# Minibinder variants against a DUF4369 domain-containing protein

The target was a DUF4369 domain-containing protein from Phocaeicola barnesiae.

Target sequence: MDEKQGRSYCKVKGKLVGRGLTSNKVTLYNDDMTQVLDVALVESKSFQFKVPAHELKIYKLVYKFKEEDLIPIMMPFVGGEGDVEVYLGPKVVTRGTPSNDALQDFLLARSNKEDELLRTITSLEENRALFKDFLKEQIQQNRMNIVSGYILKAFRSRFDDDEYAYLSQQIDERFRL

Starting binder: MKLDEIVPDPGSPYLTILGKNDKGEHVVVDVDYDDPEVSAENVKDPDQKELALIAVKEWLKLQ

Predicted structure:
Amino acid sequence: MDEKQGRSYCKVKGKLVGRGLTSNKVTLYNDDMTQVLDVALVESKSFQFKVPAHELKIYKLVYKFKEEDLIPIMMPFVGGEGDVEVYLGPKVVTRGTPSNDALQDFLLARSNKEDELLRTITSLEENRALFKDFLKEQIQQNRMNIVSGYILKAFRSRFDDDEYAYLSQQIDERFRL
Amino acid sequence: MKLDEIVPDPGSPYLTILGKNDKGEHVVVDVDYDDPEVSAENVKDPDQKELALIAVKEWLKLQ
Repeated sequence: MDEKQGRSYCKVKGKLVGRGLTSNKVTLYNDDMTQVLDVALVESKSFQFKVPAHELKIYKLVYKFKEEDLIPIMMPFVGGEGDVEVYLGPKVVTRGTPSNDALQDFLLARSNKEDELLRTITSLEENRALFKDFLKEQIQQNRMNIVSGYILKAFRSRFDDDEYAYLSQQIDERFRL
Repeated sequence: MKLDEIVPDPGSPYLTILGKNDKGEHVVVDVDYDDPEVSAENVKDPDQKELALIAVKEWLKLQ
């Protein structure tokens, strides 16, 4: 093996976790899910992909129990930073690089915040305001990684045009998705 | 219009809806699952709107 030019690709190593996950196919999509980039066969609940090593991007994995199922399992991950570990099942996990650790931290923080607000007896308007404050905090904490742009895009509908423009100016230009 | 998949995203409030129009072309549209009927009604592209409205009906049956 000649290692002098460095790597063109990062490996994405995945596992299916849980019971009842019987399909042998995982599909890799671009971020907006307009293009199928690759399809992997599952062997012994394991699968893998290669993604380009030189460009940070959000990718999405999709897995269906049966081909005709309407609602699959889906998870995002960040490619282009190093090798990634992903776990698909009732809970989805991505790790192995700083951006994927940050993405996983956000997914967990969002889940915990939503659970907290469901337990709190407040008005719908109050809950929306508290959740928007949470998002602004998360965007600021991630302003130097791709997760800030991911949040802004993913939660676009939670911000009016003036708020969105202001928040977009707060993050690194590279992460305006 | 054929509805193929309703893909919930663990990291966003969107359902990403995949389908095919009568010409066999792929159609993709996002719908906010917190207010899916309003989100679908606000879609401007005719193919995307048709797909979104079909998918929201199916999604609400499953909830």

All structures and binding outcomes here were computational predictions, with no experiment behind them.

## 1. Positions 32 and 35

Changing D to E at positions 32 and 35 was worth a look, because it improved predicted binding. Binder E32 kept a hydrogen bond to target S157 but lost the salt bridge to R158. In the binder's loop, where D35 had made no stable contact, the longer E35 reached target R128. That new salt bridge was the likelier source of the gain. This variant became the template, the design on which further edits were made.

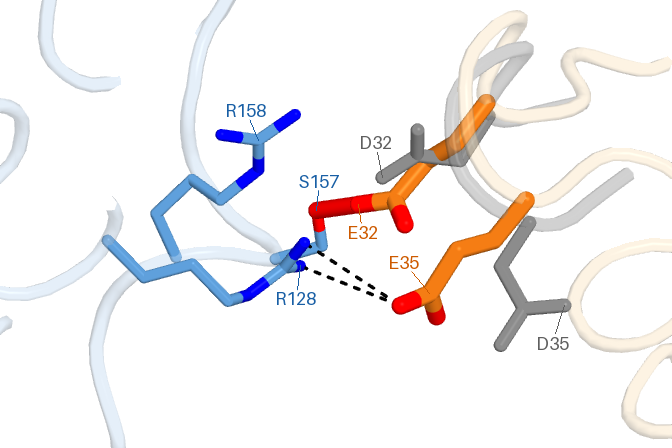
D to E at binder positions 32 and 35 near target R128, S157 and R158, with old side chains gray, new ones orange and target residues blue. In every panel, a dashed line is a polar contact in that particular model; a bond that most other predictions lack is treated as absent in the text.

## 2. Positions 9 and 18

Under D to A at position 9 and L to R at position 18, predicted affinity went down sharply, and the binder could not be placed reliably. Binder D9 had paired with target K60 and touched M74, while L18 had rested on target Y29 and M33. Removing a salt bridge or pushing a charge into a hydrophobic patch could each have been responsible. The template stayed.

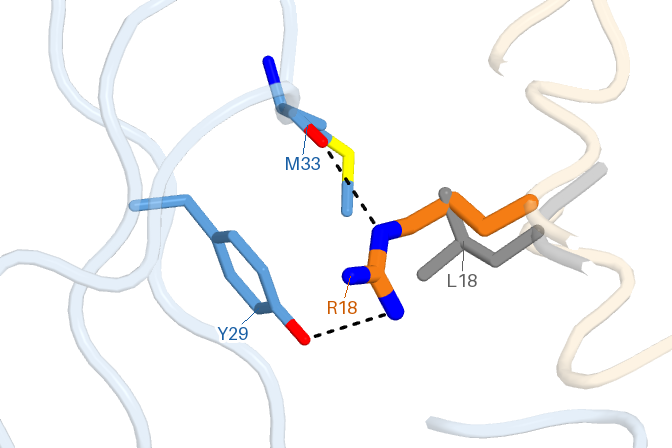
L to R at binder position 18, with target Y29 and M33.

## 3. Positions 9, 16 and 59

For the variant with D to L at position 9, T to W at position 16 and W to F at position 59, the computed strength of binding shrank greatly. Again no trustworthy pose emerged. Binder L9 lacked the charge to pair with target K60, W16 put a bulky ring where threonine had met target M33, and helix residue F59 offered less surface for target I71. These effects could not be separated, and none of the edits was kept.

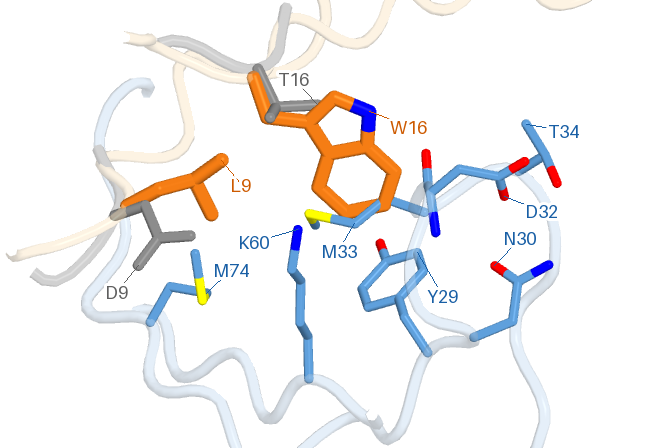
T to W at binder position 16 and D to L at position 9, laid onto the earlier pose, with target M33, K60 and M74.

## 4. Positions 10, 14 and 26

P to I at position 10, Y to N at position 14 and H to R at position 26 yielded a binder predicted to grip the target more firmly than the template. Binder I10 retained the proline's contacts with target P76 and V92 and its backbone hydrogen bond to R110, though not the M74 contact. Binder N14 only grazed target A154, giving up the tyrosine's hydrogen bonds to S157. On the third strand, binder R26 reached target T34, where histidine had made no lasting contact. No single edit could be credited, and all three entered the template.

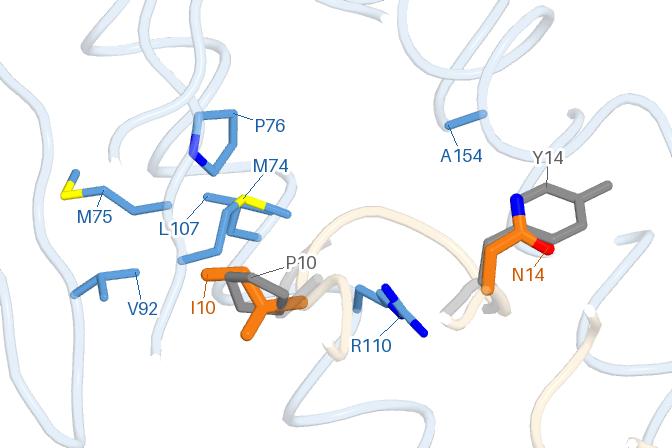
P to I at binder position 10 and Y to N at position 14, with target P76, V92, R110 and A154.

## 5. Position 6

As far as predicted binding went, I to L at position 6 was strongly detrimental. Both residues, on the binder's first strand, lay against target L70 and shared a backbone hydrogen bond with it, so local contacts did not explain the drop. Elsewhere the binder gained contacts with target A154 and F155 but lost those with K60, P76 and T34, suggesting a subtle shift in seating. The template kept I6.

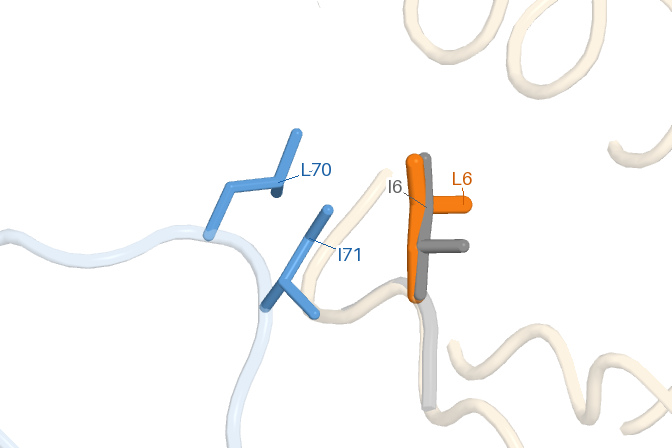
I to L at binder position 6, with target L70 and I71.

## 6. Positions 26 and 32

Changing R to L at position 26 and E to L at position 32 was worth a look, because it severely impaired modelled binding. Binder L26 only brushed target M33 and T34, and L32 could touch target S157 but not hydrogen-bond to it. The binder's links from D9 to target K60 and from Y33 to target R110 also disappeared. Leucine seemed a poor substitute for these long polar residues, and the variant was dropped.

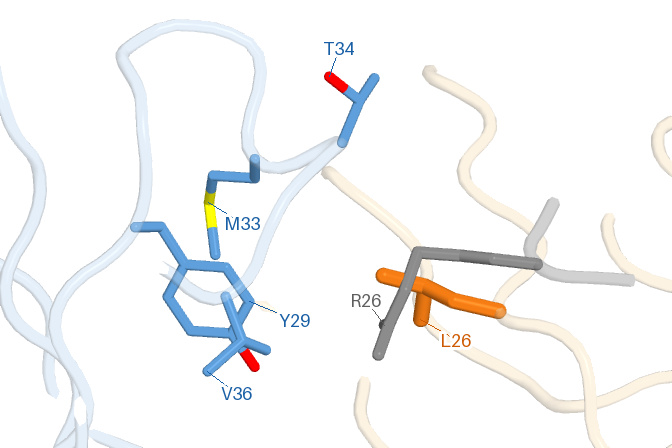
R to L at binder position 26, with target M33 and T34.

## 7. Positions 3 and 28

Under L to F at position 3 and V to I at position 28, expected affinity went down steeply, leaving no dependable pose. Binder L3 had lain against target L70, and V28 against target T34. Both edits added bulk, which these sites may not have accommodated. The template was unchanged.

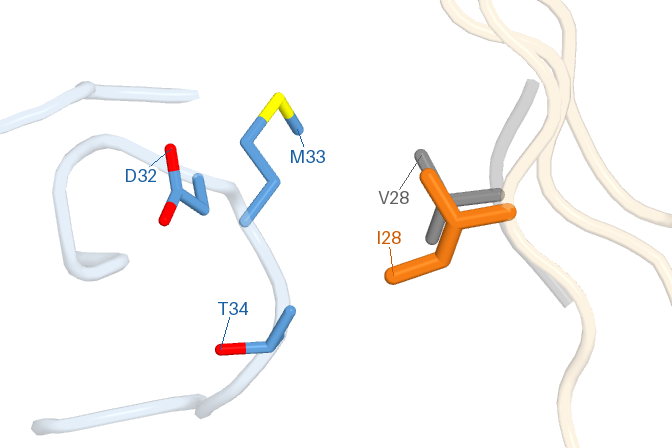
V to I at binder position 28, with target D32, M33 and T34.

## 8. Positions 13, 14 and 32

For the variant with P to S at position 13, N to S at position 14 and E to L at position 32, the predicted strength of binding shrank greatly. Binder P13 had packed against target F155 and R158, whereas serine met only F155. Binder S14 made no consistent contact, and L32 again forfeited the hydrogen bond to target S157. Losing proline's rigidity may also have loosened the loop. The edits were discarded.

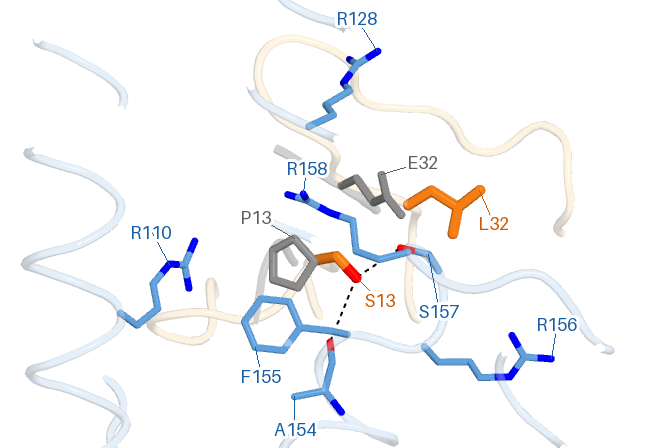
P to S at binder position 13 and E to L at position 32, with target F155, S157 and R158.

## 9. Position 3

L to F at position 3, alone this time, yielded a binder predicted to grip far less firmly than the template. Binder F3 lost touch with target L70, and the first strand rearranged. Binder P8 and I10 gained backbone hydrogen bonds with target M74, but E5 lost its salt bridge to target K64 and I6 its backbone bond to L70. This edit could have accounted for variant 7 without V to I at position 28. The template kept L3.

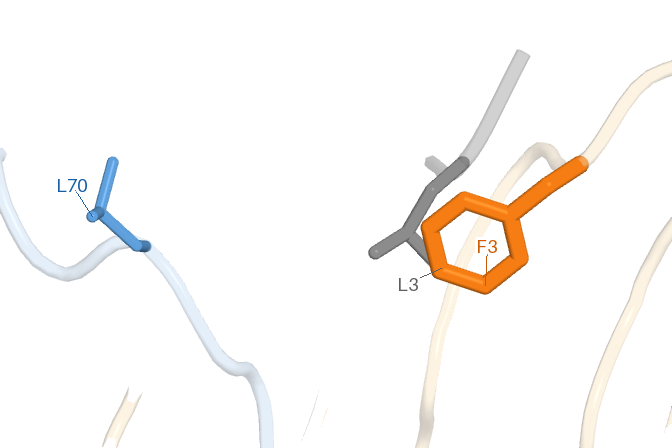
L to F at binder position 3, with target L70.

## 10. Position 32

As far as computed binding went, E to D at position 32 was beneficial. Restoring the binder's original residue exchanged a hydrogen bond to target S157 for a salt bridge to R158. The shorter side chain apparently placed its charge better, which also suggested that E35 had driven the gain in variant 1. This became the template.

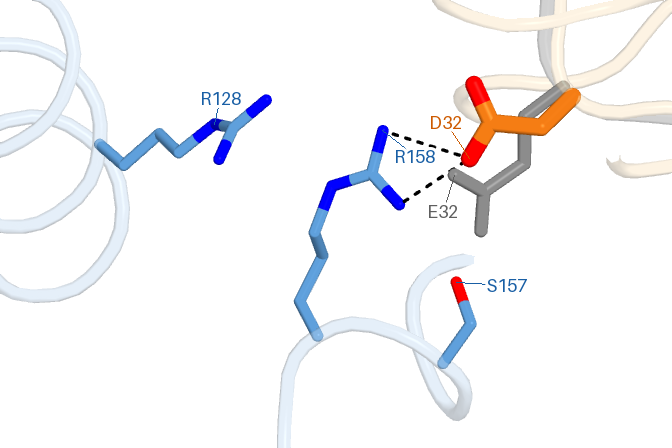
E to D at binder position 32, with target R128, S157 and R158.

## 11. Positions 18 and 58

Changing L to A at position 18 and E to K at position 58 was worth a look, because it impaired predicted binding. Binder A18 no longer reached target Y29 and M33. Helix residue K58 leaned on target L70 more than glutamate had, but binder L62 lost contact with target I71. Together with variant 2, this suggested that position 18 needed a sizeable hydrophobic side chain. Neither edit was kept.

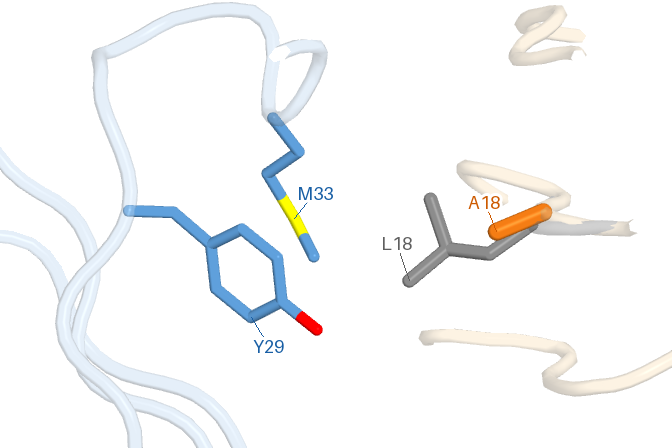
L to A at binder position 18, with target Y29 and M33.

## 12. Positions 5 and 26

Under E to K at position 5 and R to I at position 26, modelled affinity went down sharply. Binder E5 had formed a salt bridge with target K64. Its replacement hydrogen-bonded to target Y29 but brought a positive charge close to K64, probably causing repulsion. Binder I26 scarcely reached target T34, and I10 lost its packing against target M75 and P76. The template stayed.

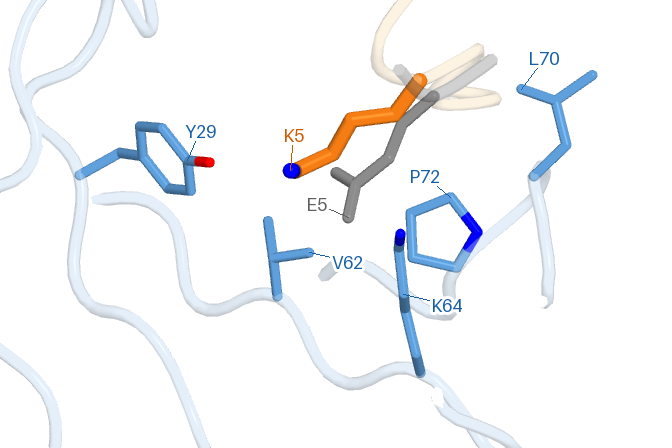
E to K at binder position 5, with target Y29 and K64.

## 13. Positions 4, 10 and 62

For the variant with D to N at position 4, I to R at position 10 and L to M at position 62, the expected strength of binding shrank greatly. Binder I10 had sat among target M75, P76, V92 and L107. Arginine kept only V92 of these, although it added a hydrogen bond to the target's P90 backbone. Binder N4 remained peripheral, and M62 added contact with target L70. A charge in the hydrophobic site at position 10 was the most plausible cause, and the variant was set aside.

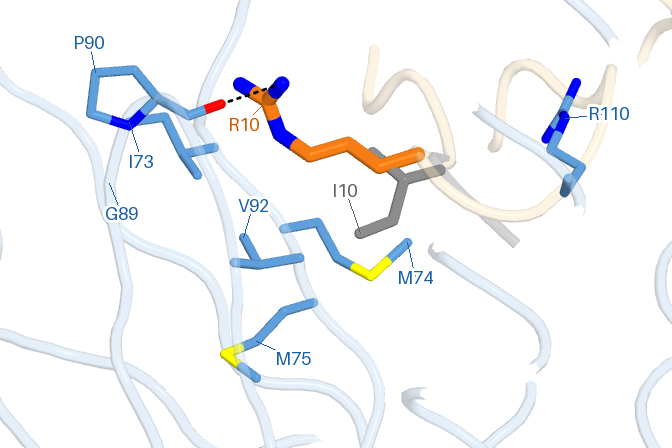
I to R at binder position 10, with target M75, P90, V92 and R110.

## 14. Positions 8 and 33

P to I at position 8 and Y to R at position 33 yielded a binder predicted to grip more firmly than the template. Binder I8 still rested on target I71 and now made backbone hydrogen bonds with target P72 and M74. Unlike proline, isoleucine has a backbone NH to donate and suits a strand. Binder V7 and I10 gained packing against target I73, while L3 let go of target L70 and E5 of K64.

Binder R33 lost the tyrosine's hydrogen bonds to target R110 and E114 and put a like charge near R110. Better strand pairing therefore seemed the likelier benefit, though neither edit was tried alone. Both entered the template.

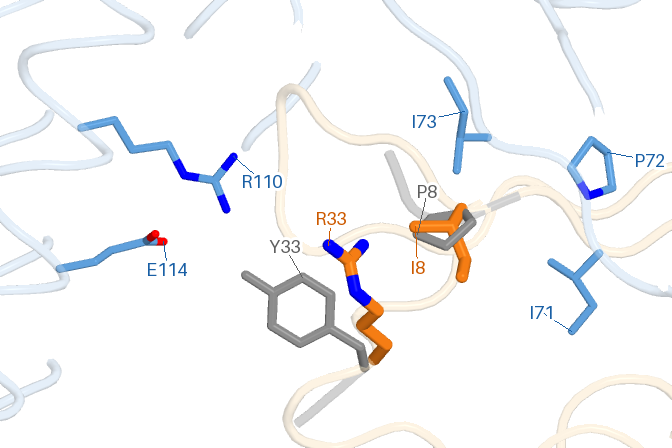
P to I at binder position 8 and Y to R at position 33, with target I71, P72, R110 and E114.

## 15. Positions 6, 9 and 12

As far as predicted binding went, combining I to Q at position 6, D to E at position 9 and S to R at position 12 was strongly detrimental. Binder Q6 remained marginal, and E9 added a hydrogen bond to target Y150. Binder R12 kept the serine's contacts with target A154 and F155 but approached the positive K60, and neighboring G11 lost its backbone bond to target Y150. Charge and bulk in this loop were the likely problem. The template was retained.

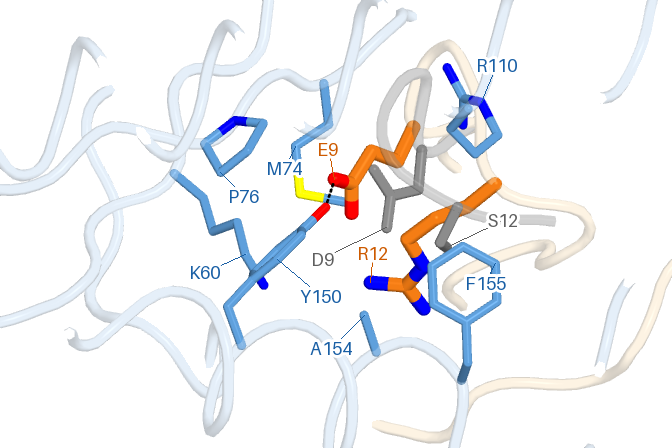
S to R at binder position 12 and D to E at position 9, with target K60, Y150, A154 and F155.

## 16. Positions 5 and 6

Changing E to M at position 5 and I to L at position 6 was worth a look, because it impaired computed binding despite adding contacts. Binder M5 touched target Y29, V62 and K64 as well as P72, and L6 packed and hydrogen-bonded with target L70. The contacts did not explain the decline, although L6 had also fared poorly in variant 5. Neither edit was adopted.

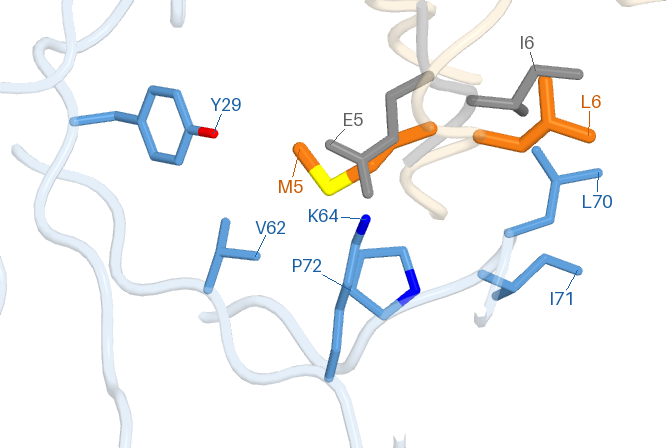
E to M at binder position 5 and I to L at position 6, with target Y29, V62, K64, L70 and P72.

## 17. Positions 26 and 28

Under R to Q at position 26 and V to Y at position 28, predicted affinity went down steeply. Binder R26 had lain against target T34, and V28 against M33 and T34. Their replacements merely skimmed target M33 and D32, respectively. Binder L18 also left target Y29, and I10 lost its backbone bond to target R110. The large tyrosine may have pushed the binder's sheet away. The template stayed.

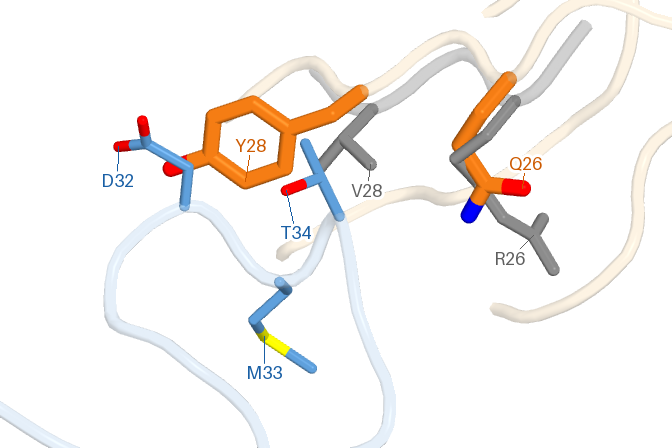
V to Y at binder position 28 and R to Q at position 26, with target D32, M33 and T34.

## 18. Positions 6 and 62

For the variant with I to V at position 6 and L to I at position 62, the modelled strength of binding persisted at about the same level. Binder V6 was as lightly engaged with target I71 and P72 as isoleucine had been, and I62 kept target I71 while losing L70. These conservative edits seemed tolerated, but the template was not replaced.

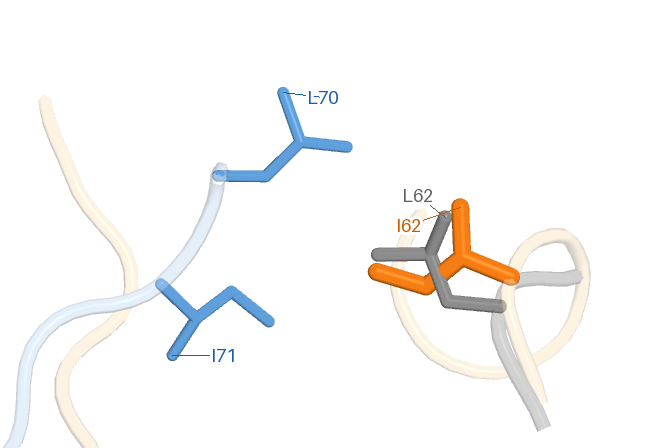
L to I at binder position 62, with target L70 and I71.

## 19. Positions 9, 13 and 26

D to E at position 9, P to H at position 13 and R to E at position 26 yielded a binder predicted to grip far less firmly than the template. It also adopted a different pose. Binder E9 still touched target M74, but H13 left target F155 and R158 for S111, N112 and D115, and E26 made no stable contact. Proline and arginine may both have helped hold the earlier pose. The edits were not kept.

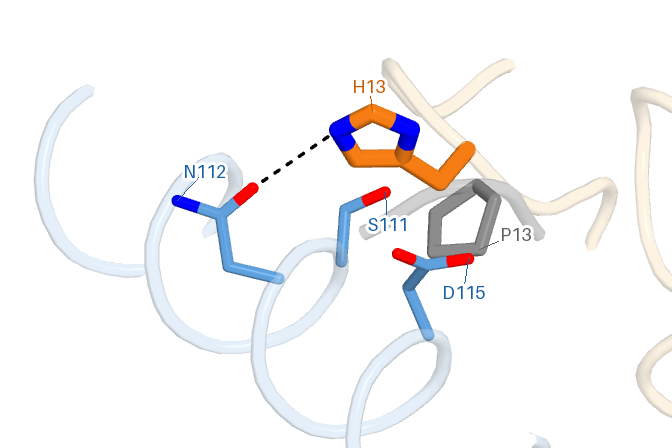
P to H at binder position 13, with the old binder laid onto the new pose, near target S111, N112 and D115.

## What the target wanted from a binder

Variant 14 was the best overall, with a confidently modelled interface and far better predicted binding than the start. It carried I8, I10, N14, R26, R33 and E35, with D32 restored.

Final binder: MKLDEIVIDIGSPNLTILGKNDKGERVVVDVDRDEPEVSAENVKDPDQKELALIAVKEWLKLQ

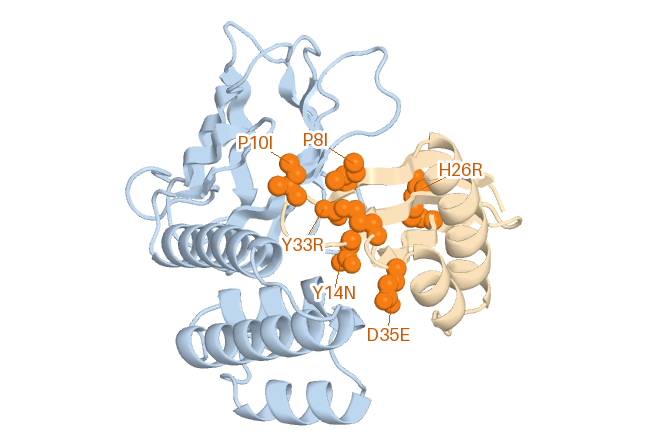
The whole final complex, with the target pale blue, the binder pale orange and side chains that differ from the start as orange spheres.

The predictions favored a first strand that paired its backbone with target P72 and M74, with branched hydrophobic residues at binder positions 7, 8 and 10 covering target V62, I71, I73 and V92. In the following loop they favored compact G11, S12 and P13 against target R110, Y150, A154 and F155. Binder T16, L18, V28 and the long R26 covered the target's Y29, M33 and T34 patch, while binder W59 and L62 rested on target I71.

The target's arginines suited acidic partners: binder D32 and D34 for R158, and the longer E35 for R128. Binder K44 also paired with target D161.

The predictions disfavored F at binder position 3 and L at position 6, each tried alone. Evidence from combined edits also argued against positive charges at positions 5, 10, 12 and 18, against shrinking L18 or enlarging T16, against Y at position 28 or L at position 32, and against replacing P13 or R26.